# A helical minibinder against a grass glutathione transferase

This site on a glutathione transferase from the grasses (Poaceae) mixes aliphatic and aromatic side chains with charged groups and loop backbone. A binder has to cover the nonpolar surface without stranding the polar groups among it. All structures and binding outcomes here are computer predictions, judged by a model's score for the interface, and none is measured.

Target sequence: MWFLSSLLVADSRAICRYLCTQFPEDGNRGIYGTGSLERASIEQWLQAESQSFDAPSSELVFHLAFAPQLNMLPDEARIAENERKLQQMLGVYDEILAKNQYLAGDEFTLADLSHLPASHYIAGSQRGRKLFTSKRHVARWYDAISSRASWQQVVKMQHEHPGTFE

Starting binder, 90 residues in three helices: MKKKKKKKKKKKRRRKRIKELIESKNIVDLLAFVLQETEMVYHQRRAKSPDKGDPYKEVKEKVREYLADLLKEFEKAYKEEKEKRKKKKK

Modelled complex:
Amino acid sequence: MWFLSSLLVADSRAICRYLCTQFPEDGNRGIYGTGSLERASIEQWLQAESQSFDAPSSELVFHLAFAPQLNMLPDEARIAENERKLQQMLGVYDEILAKNQYLAGDEFTLADLSHLPASHYIAGSQRGRKLFTSKRHVARWYDAISSRASWQQVVKMQHEHPGTFE
Amino acid sequence: MKKKKKKKKKKKRRRKRIKELIESKNIVDLLAFVLQETEMVYHQRRAKSPDKGDPYKEVKEKVREYLADLLKEFEKAYKEEKEKRKKKKK
Repeated sequence: MWFLSSLLVADSRAICRYLCTQFPEDGNRGIYGTGSLERASIEQWLQAESQSFDAPSSELVFHLAFAPQLNMLPDEARIAENERKLQQMLGVYDEILAKNQYLAGDEFTLADLSHLPASHYIAGSQRGRKLFTSKRHVARWYDAISSRASWQQVVKMQHEHPGTFE
Repeated sequence: MKKKKKKKKKKKRRRKRIKELIESKNIVDLLAFVLQETEMVYHQRRAKSPDKGDPYKEVKEKVREYLADLLKEFEKAYKEEKEKRKKKKK
């Protein structure tokens, strides 16, 4: 408890790992893996998300979804550079997803879920949506994960009460 | 005065939602909420922060404070839910 109330926990993914281990009675045990091998596969993809997907997607979220609300002119050079980086990573995803239903295997896990917040904002524009719909297996995967009831419920909650956090 | 009233109302709404998520007994809903709220808060704070030097450092520090507060609220709500479940068990 004290460790998690400190500023040492800076990453929402770390919080998600904590919640999965502290509340095993509540929900899908497979979301963080049921054995050490499954968890290692999930962790590999969480690390790939953190190292390769997060940075370009975060830039696209800001410049495609938030900056227009501030009446900022598009930073085309920055958008194009980060689109190219994200396309490269999604190319790697497309090869994996040709063989797997989800990133870490045959089941939806935290590895897949961790991609939804950024992709939700990016796919809110037509330009950004093409990044997730232009590759065959990524498109199938994105449609499957983004249509899940748990995700749609969270999206609905935020739509009804935008800006509930500071 | 307006800012204080809005912050208090937002905190009350957040606590209600966290309680509902924990009562649903669906860990995926809770995880989705944490991830989406963090993404939104990060970009809202980035929009308000001048990006001088290391923009990720300043925004990350503010997000850490938000996440610490969020965790305290989860722990409180979960404690209350555990006590409810103990009272219902024989």

Target residues are always marked as the target's; all others belong to the binder. Each candidate is built on the running best, initially the starting binder, and compared with it. Substitutions arrive together, so explanations are inferences.

## Candidate 1

With tyrosine in place of Met40, aspartate in place of Arg46 and methionine in place of Leu71, the design is far inferior by the score. Arg46, on helix 2, forms a salt bridge with target Glu59 and rests against target Phe62. Aspartate loses the bridge and brings negative charge toward that glutamate, a plausible cost. Tyr40 adds target Gly163 to its contacts, while Met71 trades target Leu4 for Tyr18.

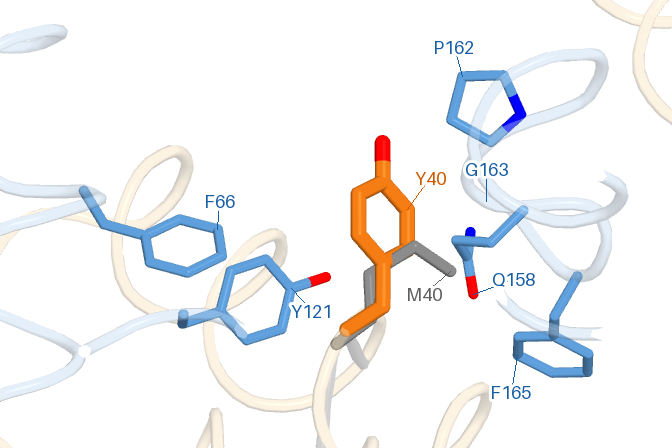
Tyrosine (orange) in place of Met40 (gray), with target residues in blue, including Gln158 and Gly163. Only one of the repeated predictions is pictured each time, with dashes for its possible hydrogen bonds; the text follows the consensus of the predictions, so the two can differ.

## Candidate 2

Leucine in place of Arg13, aspartate in place of Val28 and tyrosine in place of Leu35 give what is expected to be a weaker binder. Asp28 gains a salt bridge to target Arg148 but gives up valine's contact with target Ile31 and Ser150, perhaps a poor exchange. Tyr35 keeps leucine's neighbors and adds target Ser114; Leu13 loses target Thr164.

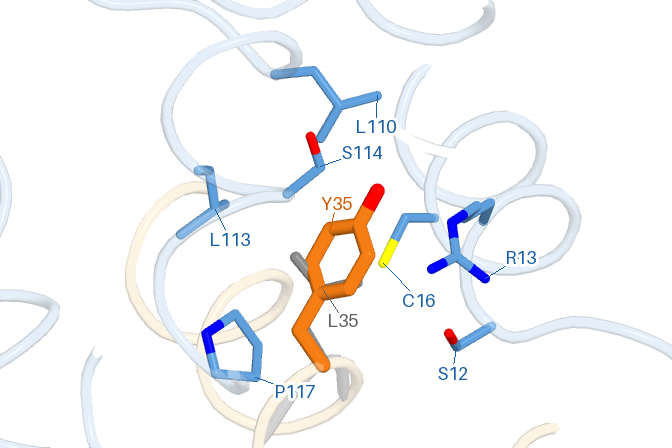
Tyrosine in place of Leu35, among target Ser12, Cys16, Leu113 and Pro117.

## Candidate 3

The calculation finds little difference with lysine in place of Arg17, arginine in place of Lys25 and phenylalanine in place of Tyr78. Lys17 loses a hydrogen bond to the backbone of target Met157, while Arg25 keeps its backbone bond to target Gly27. On helix 3, Phe78 extends from target Phe23 to Tyr18, Leu19 and Gln22. The gains and losses may cancel, or each may matter little.

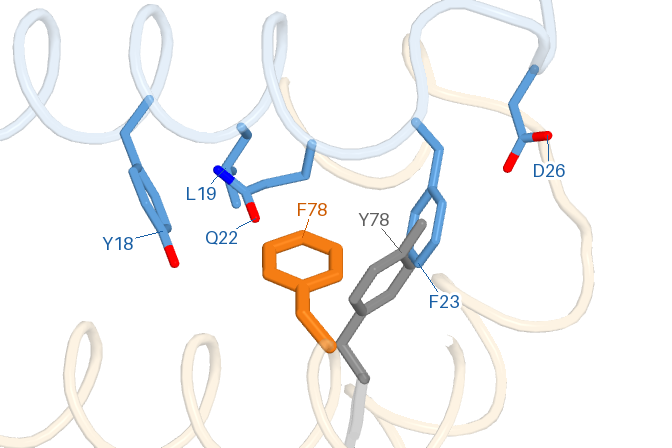
Phenylalanine in place of Tyr78, beside target Tyr18, Leu19, Gln22 and Phe23.

## Candidate 4

Phenylalanine in place of Glu20, lysine in place of Asn26 and isoleucine in place of Leu30 leave the score about level. Phe20 finds new contact with target Gln153 and Met157, but Ile30 only grazes target Leu19, and Lys26 has no lasting partner. The hydrogen bond from Asp29 to target Ser150 also disappears, suggesting that it is dispensable.

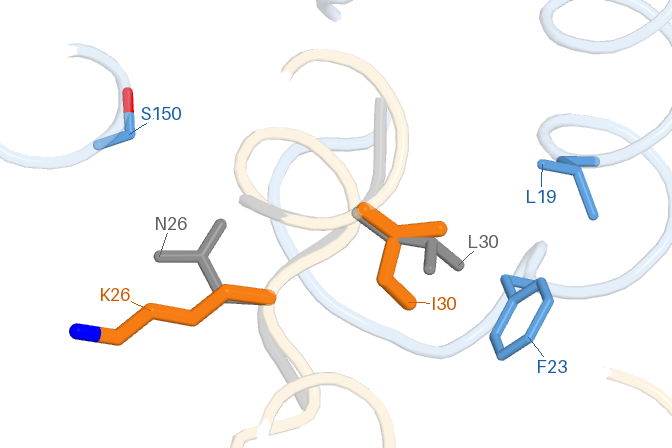
Isoleucine in place of Leu30 and lysine in place of Asn26, with target Leu19, Phe23 and Ser150.

## Candidate 5

A design carrying leucine in place of Arg14, leucine in place of Arg46 and glutamate in place of Ala47 is strongly disfavored by the calculation. Leu46 still meets target Phe62 but cannot pair with target Glu59. Glu47 sets a carboxylate against the nonpolar target Phe66 and Leu70, where shedding water is probably costly. Leu14 retains contact with target Phe165.

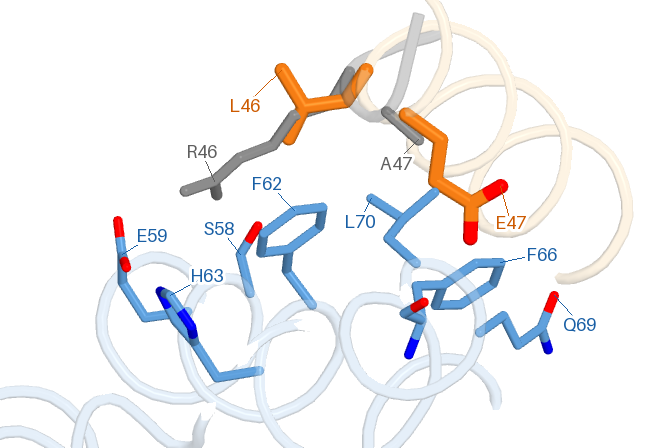
Leucine in place of Arg46 and glutamate in place of Ala47, near target Glu59, Phe62, Phe66 and Leu70.

## Candidate 6

Histidine in place of Arg17, asparagine in place of Glu39 and leucine in place of Lys48 prove inferior by the score. Glu39 spans target Pro117, Ala118 and Tyr121, whereas the shorter asparagine reaches only the proline. His17 loses the backbone hydrogen bond, but so does lysine in candidate 3 without a net penalty, which makes position 39 the likelier cause. Leu48 stays clear of the target.

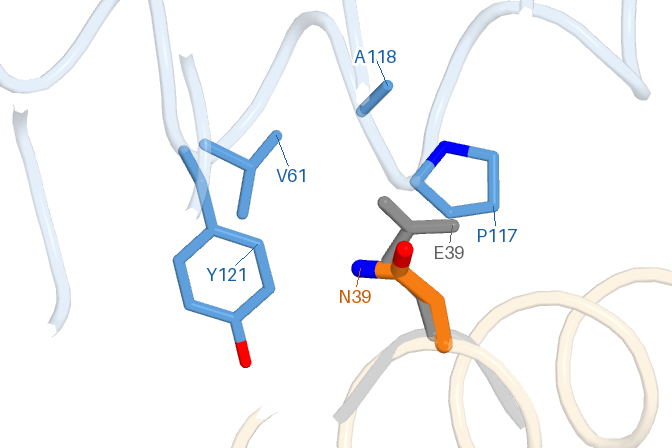
Asparagine in place of Glu39, by target Pro117, Ala118 and Tyr121.

## Candidate 7

With phenylalanine in place of Arg14, valine in place of Ala32 and tyrosine in place of Lys48, a much weaker binder is expected. Ala32 sits against target Trp151 and Val154. Valine adds target Leu113, but its branched side chain suits a helix less well and may crowd this spot. Phe14 loses target Phe165, and Tyr48 picks up target Leu70.

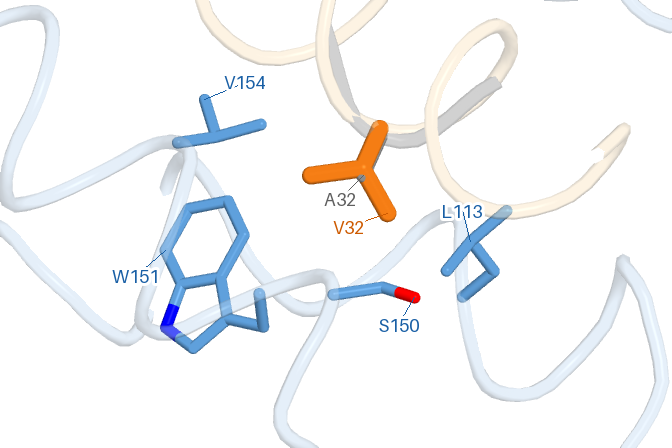
Valine in place of Ala32, among target Leu113, Trp151 and Val154.

## Candidate 8

Proline in place of Val34, glutamine in place of Arg46 and proline in place of Ala68 make the design far inferior by the score. The model cannot place this binder reliably, so its new contacts are unknown. Prolines within helices 2 and 3 remove backbone hydrogen bonds and probably distort the fold, including where Val34 meets target Ile15 and Cys16. Glutamine also lacks the charge for a salt bridge.

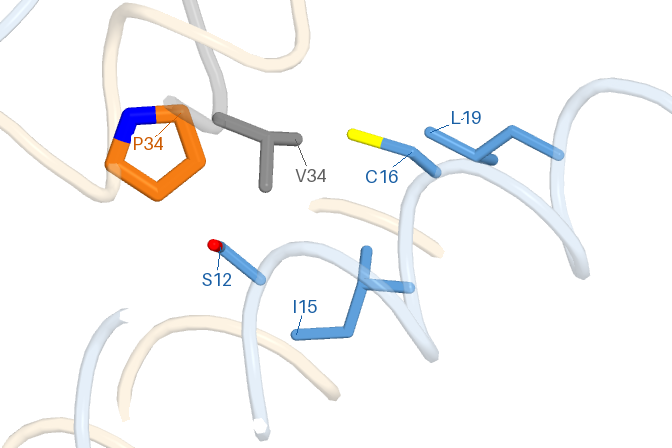
Proline in place of Val34, with target Ser12, Ile15, Cys16 and Leu19.

## Candidate 9

The calculation disfavors tyrosine in place of Arg13, alanine in place of Val34 and tryptophan in place of Tyr78. The aromatic replacements keep the old partners: target His161 and Thr164 at position 13, and target Phe23 at 78. Ala34 loses target Cys16 and only brushes target Ile15, so an underfilled nonpolar contact is a reasonable explanation.

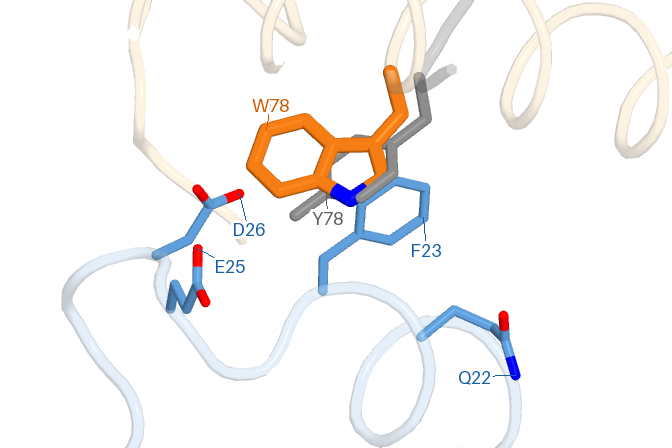
Tryptophan in place of Tyr78, near target Gln22, Phe23 and Asp26.

## Candidate 10

Arginine in place of Lys10, arginine in place of Asp51 and leucine in place of Val63 yield a design that is superior by the score. On helix 1, Lys10 lies against target Gly163 and Thr164; arginine keeps the threonine and donates a hydrogen bond to the backbone of target Glu166. Its guanidinium suits this exposed tail. Arg51 and Leu63 have no persistent target contact but could act through charge or the fold. Elsewhere, Asn26 gains a hydrogen bond to target Asn28. All three substitutions carry forward in the new running best.

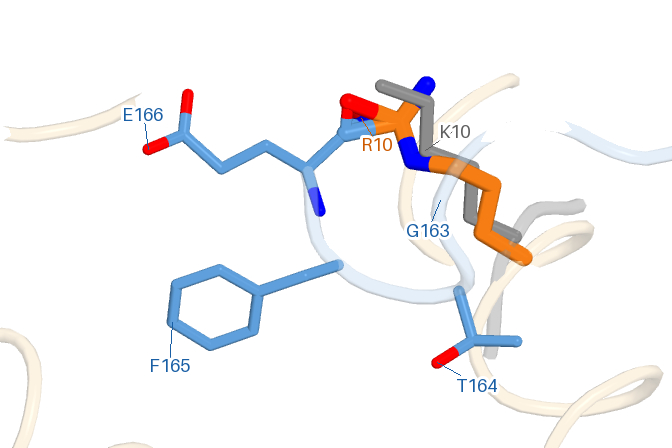
Arginine in place of Lys10, alongside target Gly163, Thr164, Phe165 and Glu166.

## Candidate 11

Predicted binding is about unchanged with tryptophan in place of Lys25, methionine in place of Glu81 and isoleucine in place of Lys82. Trp25 leaves target Asp26 and merely skims target Gln153 and Met157. Positions 81 and 82 both lose target Phe23. These peripheral contacts appear to contribute little, though new ones, such as Leu21 with target Met157, may compensate.

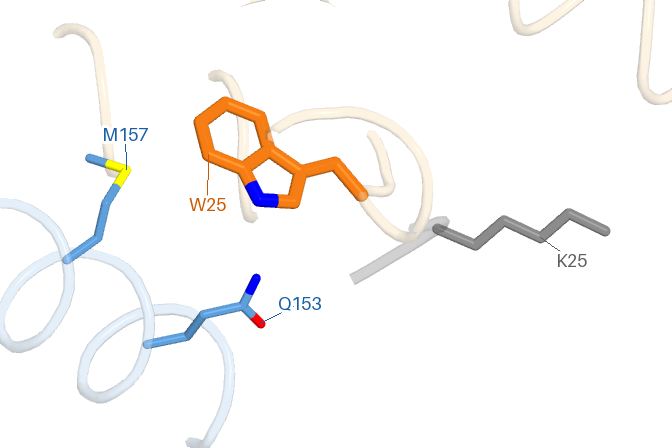
Tryptophan in place of Lys25, near target Gln153 and Met157, with the old binder overlaid on the new pose.

## Candidate 12

Aspartate in place of Asn26, leucine in place of Ile27 and lysine in place of Arg46 are expected to make a weaker binder. Lysine preserves the salt bridge to target Glu59, so the cost may lie at the start of helix 2. There Leu27 gains target Phe23 but loses target Asn28, Arg29 and Ile31, and Asp26 switches its hydrogen bond from target Asn28 to Ser150.

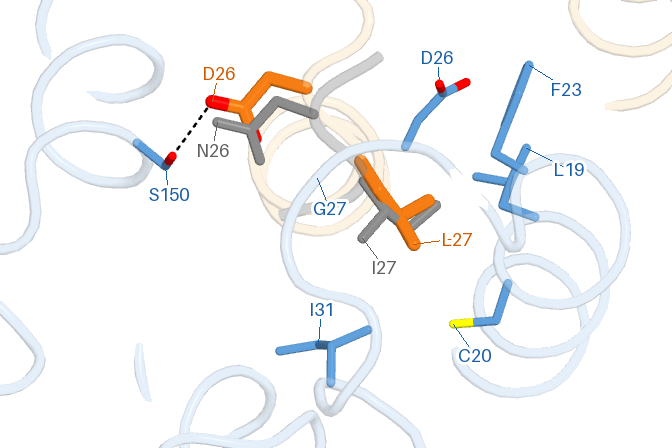
Leucine in place of Ile27 and aspartate in place of Asn26, with target Leu19, Cys20, Phe23, Ile31 and Ser150.

## Candidate 13

Leucine in place of Gln36, lysine in place of Arg51 and methionine in place of Tyr78 are neither favored nor disfavored. Leu36 forfeits hydrogen bonds to target Tyr121 and Gln158, but stays against both and adds target Val155. Nonpolar contact apparently can stand in for those bonds. Met78 covers the same patch as tyrosine, and Lys51 remains off the interface.

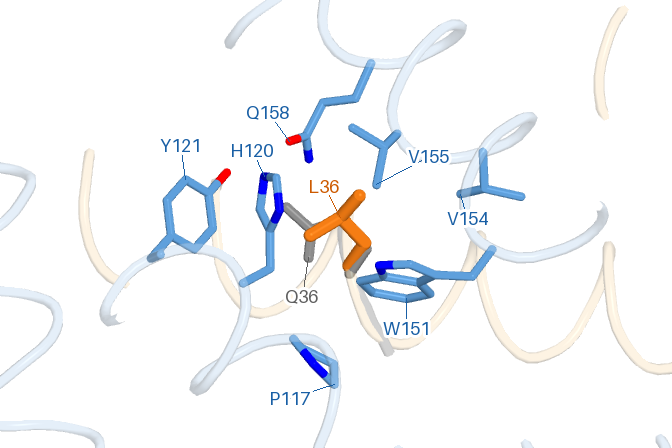
Leucine in place of Gln36, among target Tyr121, Trp151, Val154, Val155 and Gln158.

## Candidate 14

With tyrosine in place of Phe33, leucine in place of Gln44 and tyrosine in place of Lys60, the design is inferior by the score. Gln44 hardly reaches the target, whereas leucine meets target Phe66, Gly163 and Phe165. Both tyrosines make only glancing contact. Asn26 loses its bond to target Asn28, but that also happens in the neutral candidates 11 and 13, so the contacts leave this result unexplained.

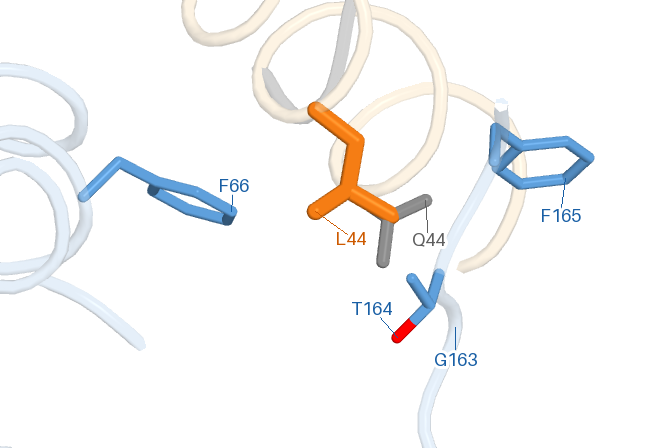
Leucine in place of Gln44, near target Phe66, Gly163 and Phe165.

## Candidate 15

Isoleucine in place of Leu31, phenylalanine in place of Met40 and isoleucine in place of Arg85 are disfavored by the calculation. Ile31 exchanges target Cys20 and Ile31 for target Leu113, suggesting that side-chain shape matters in this nonpolar patch. Ile85 loses target Phe23 and a salt bridge to target Asp26. Phe40 reaches target Phe66 and Tyr121, with no net benefit evident.

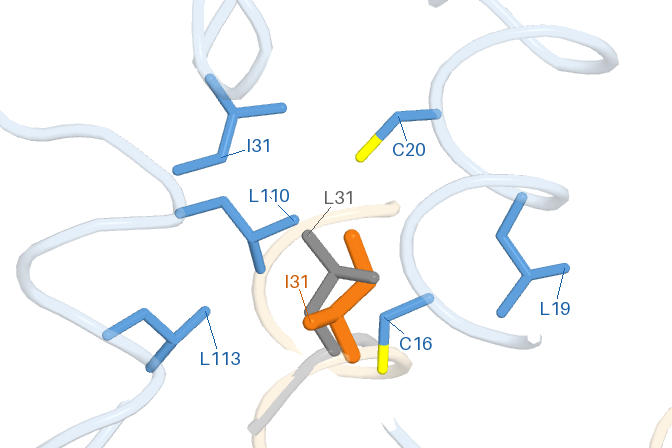
Isoleucine in place of Leu31, among target Cys16, Leu19, Cys20 and Leu113.

## Candidate 16

A stronger binder is expected with proline in place of Asp29, glutamate in place of Gln44 and methionine in place of Ala47. Alanine contacts only target Leu70; methionine also reaches target Phe66 and Gln69, without the charge that glutamate brings in candidate 5. Glu44 gains a hydrogen bond to the backbone of target Phe165. Pro29 stays against target Ser150 without the hydrogen bond, and sits near the start of helix 2, where proline is usually tolerated. The credit cannot be divided, and all three join the running best.

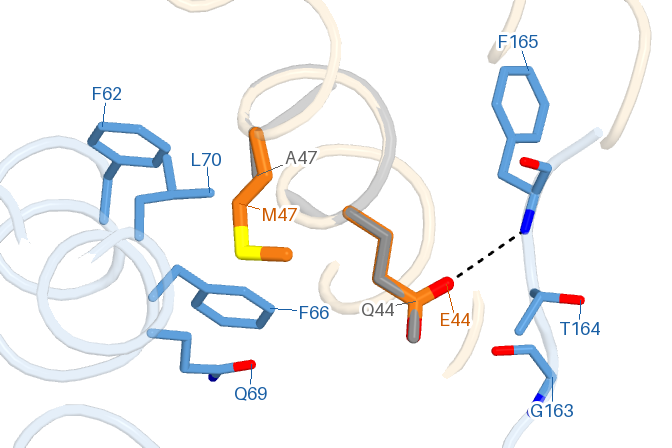
Methionine in place of Ala47 and glutamate in place of Gln44, with target Phe66, Gln69, Leu70 and Phe165.

## Candidate 17

Phenylalanine in place of Val34, threonine in place of Met40 and phenylalanine in place of Leu71 are together inferior by the score. Thr40 forms hydrogen bonds to target Tyr121 and Gln158. However, Phe34 trades target Ser12 and Cys16 for target Leu19, and Phe71 loses target Ile15. The rings may fit this target helix less closely than the aliphatic side chains do.

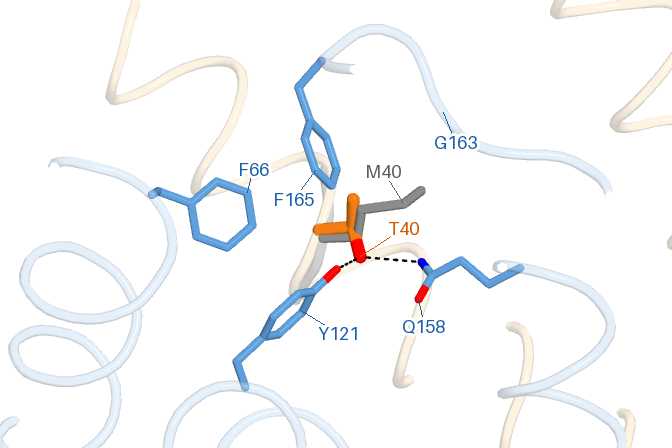
Threonine in place of Met40, near target Tyr121, Gln158 and Phe165.

## Candidate 18

The calculation strongly disfavors threonine in place of Arg17, phenylalanine in place of Leu67 and serine in place of Glu75. Thr17 loses hydrogen bonds to the backbone of target Met157 and His161, though candidate 3 cautions against blaming these alone. Phe67 keeps target Ile15 but shifts from target Asp11 to Leu8 and Ser12, possibly crowding helix 3. Ser75 no longer reaches target Tyr18.

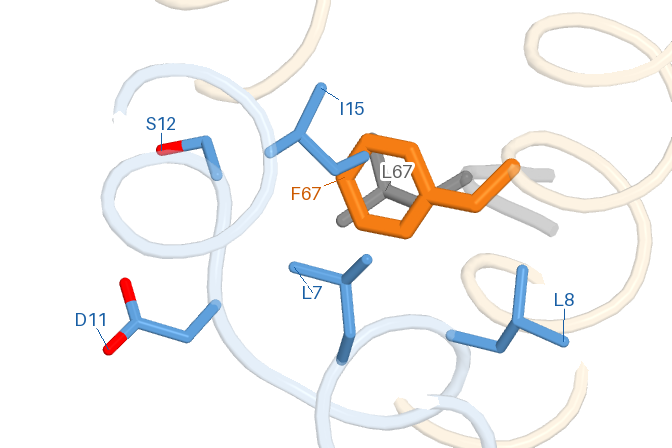
Phenylalanine in place of Leu67, by target Leu8, Asp11, Ser12 and Ile15.

## The resulting design

Candidate 16 is the overall best, with a confidently modelled interface and a score far superior to the start's. It carries Arg10, Pro29, Glu44, Met47, Arg51 and Leu63.

Final sequence: MKKKKKKKKRKKRRRKRIKELIESKNIVPLLAFVLQETEMVYHERRMKSPRKGDPYKEVKEKLREYLADLLKEFEKAYKEEKEKRKKKKK

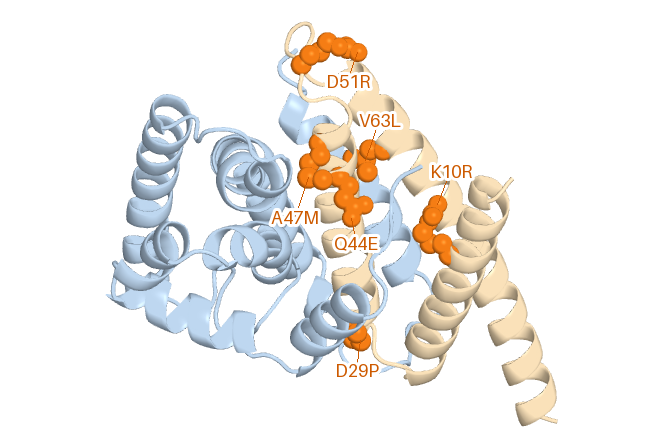
The final complex, with the target pale blue, the binder pale orange and side chains that differ from the start as orange spheres.

## What this target wants

The predictions favor an interface carried by helix 2. Ile27, Leu31, Val34 and Leu35 supply aliphatic side chains to the patch around target Ile15, Cys16, Leu19 and Leu113, and the small Ala32 fits against target Trp151. Position 36 accepts glutamine or leucine, while Glu39 has the length to reach target Tyr121 and Met40 lies against target Gln158. Farther along, the favored designs have a positive charge at 46 for target Glu59, and the best has methionine at 47 against target Phe66 and Leu70.

At the flanks, the predictions favor Arg10 and Glu44 hydrogen bonding to the target's tail, with Arg17 nearby. Leu67 and Leu71 cover target Ile15, and position 78 tolerates tyrosine, phenylalanine or methionine beside target Phe23.

Because no substitution is tested alone, the cautions are provisional. The calculation disfavors designs that remove the charge at 46, put a carboxylate at 28 or 47, resize 32 or 34, replace Arg14 with a nonpolar residue, or place proline mid-helix. Aromatic rings at 35, 40, 67 and 71 appear only in disfavored designs, even when they touch more of the target.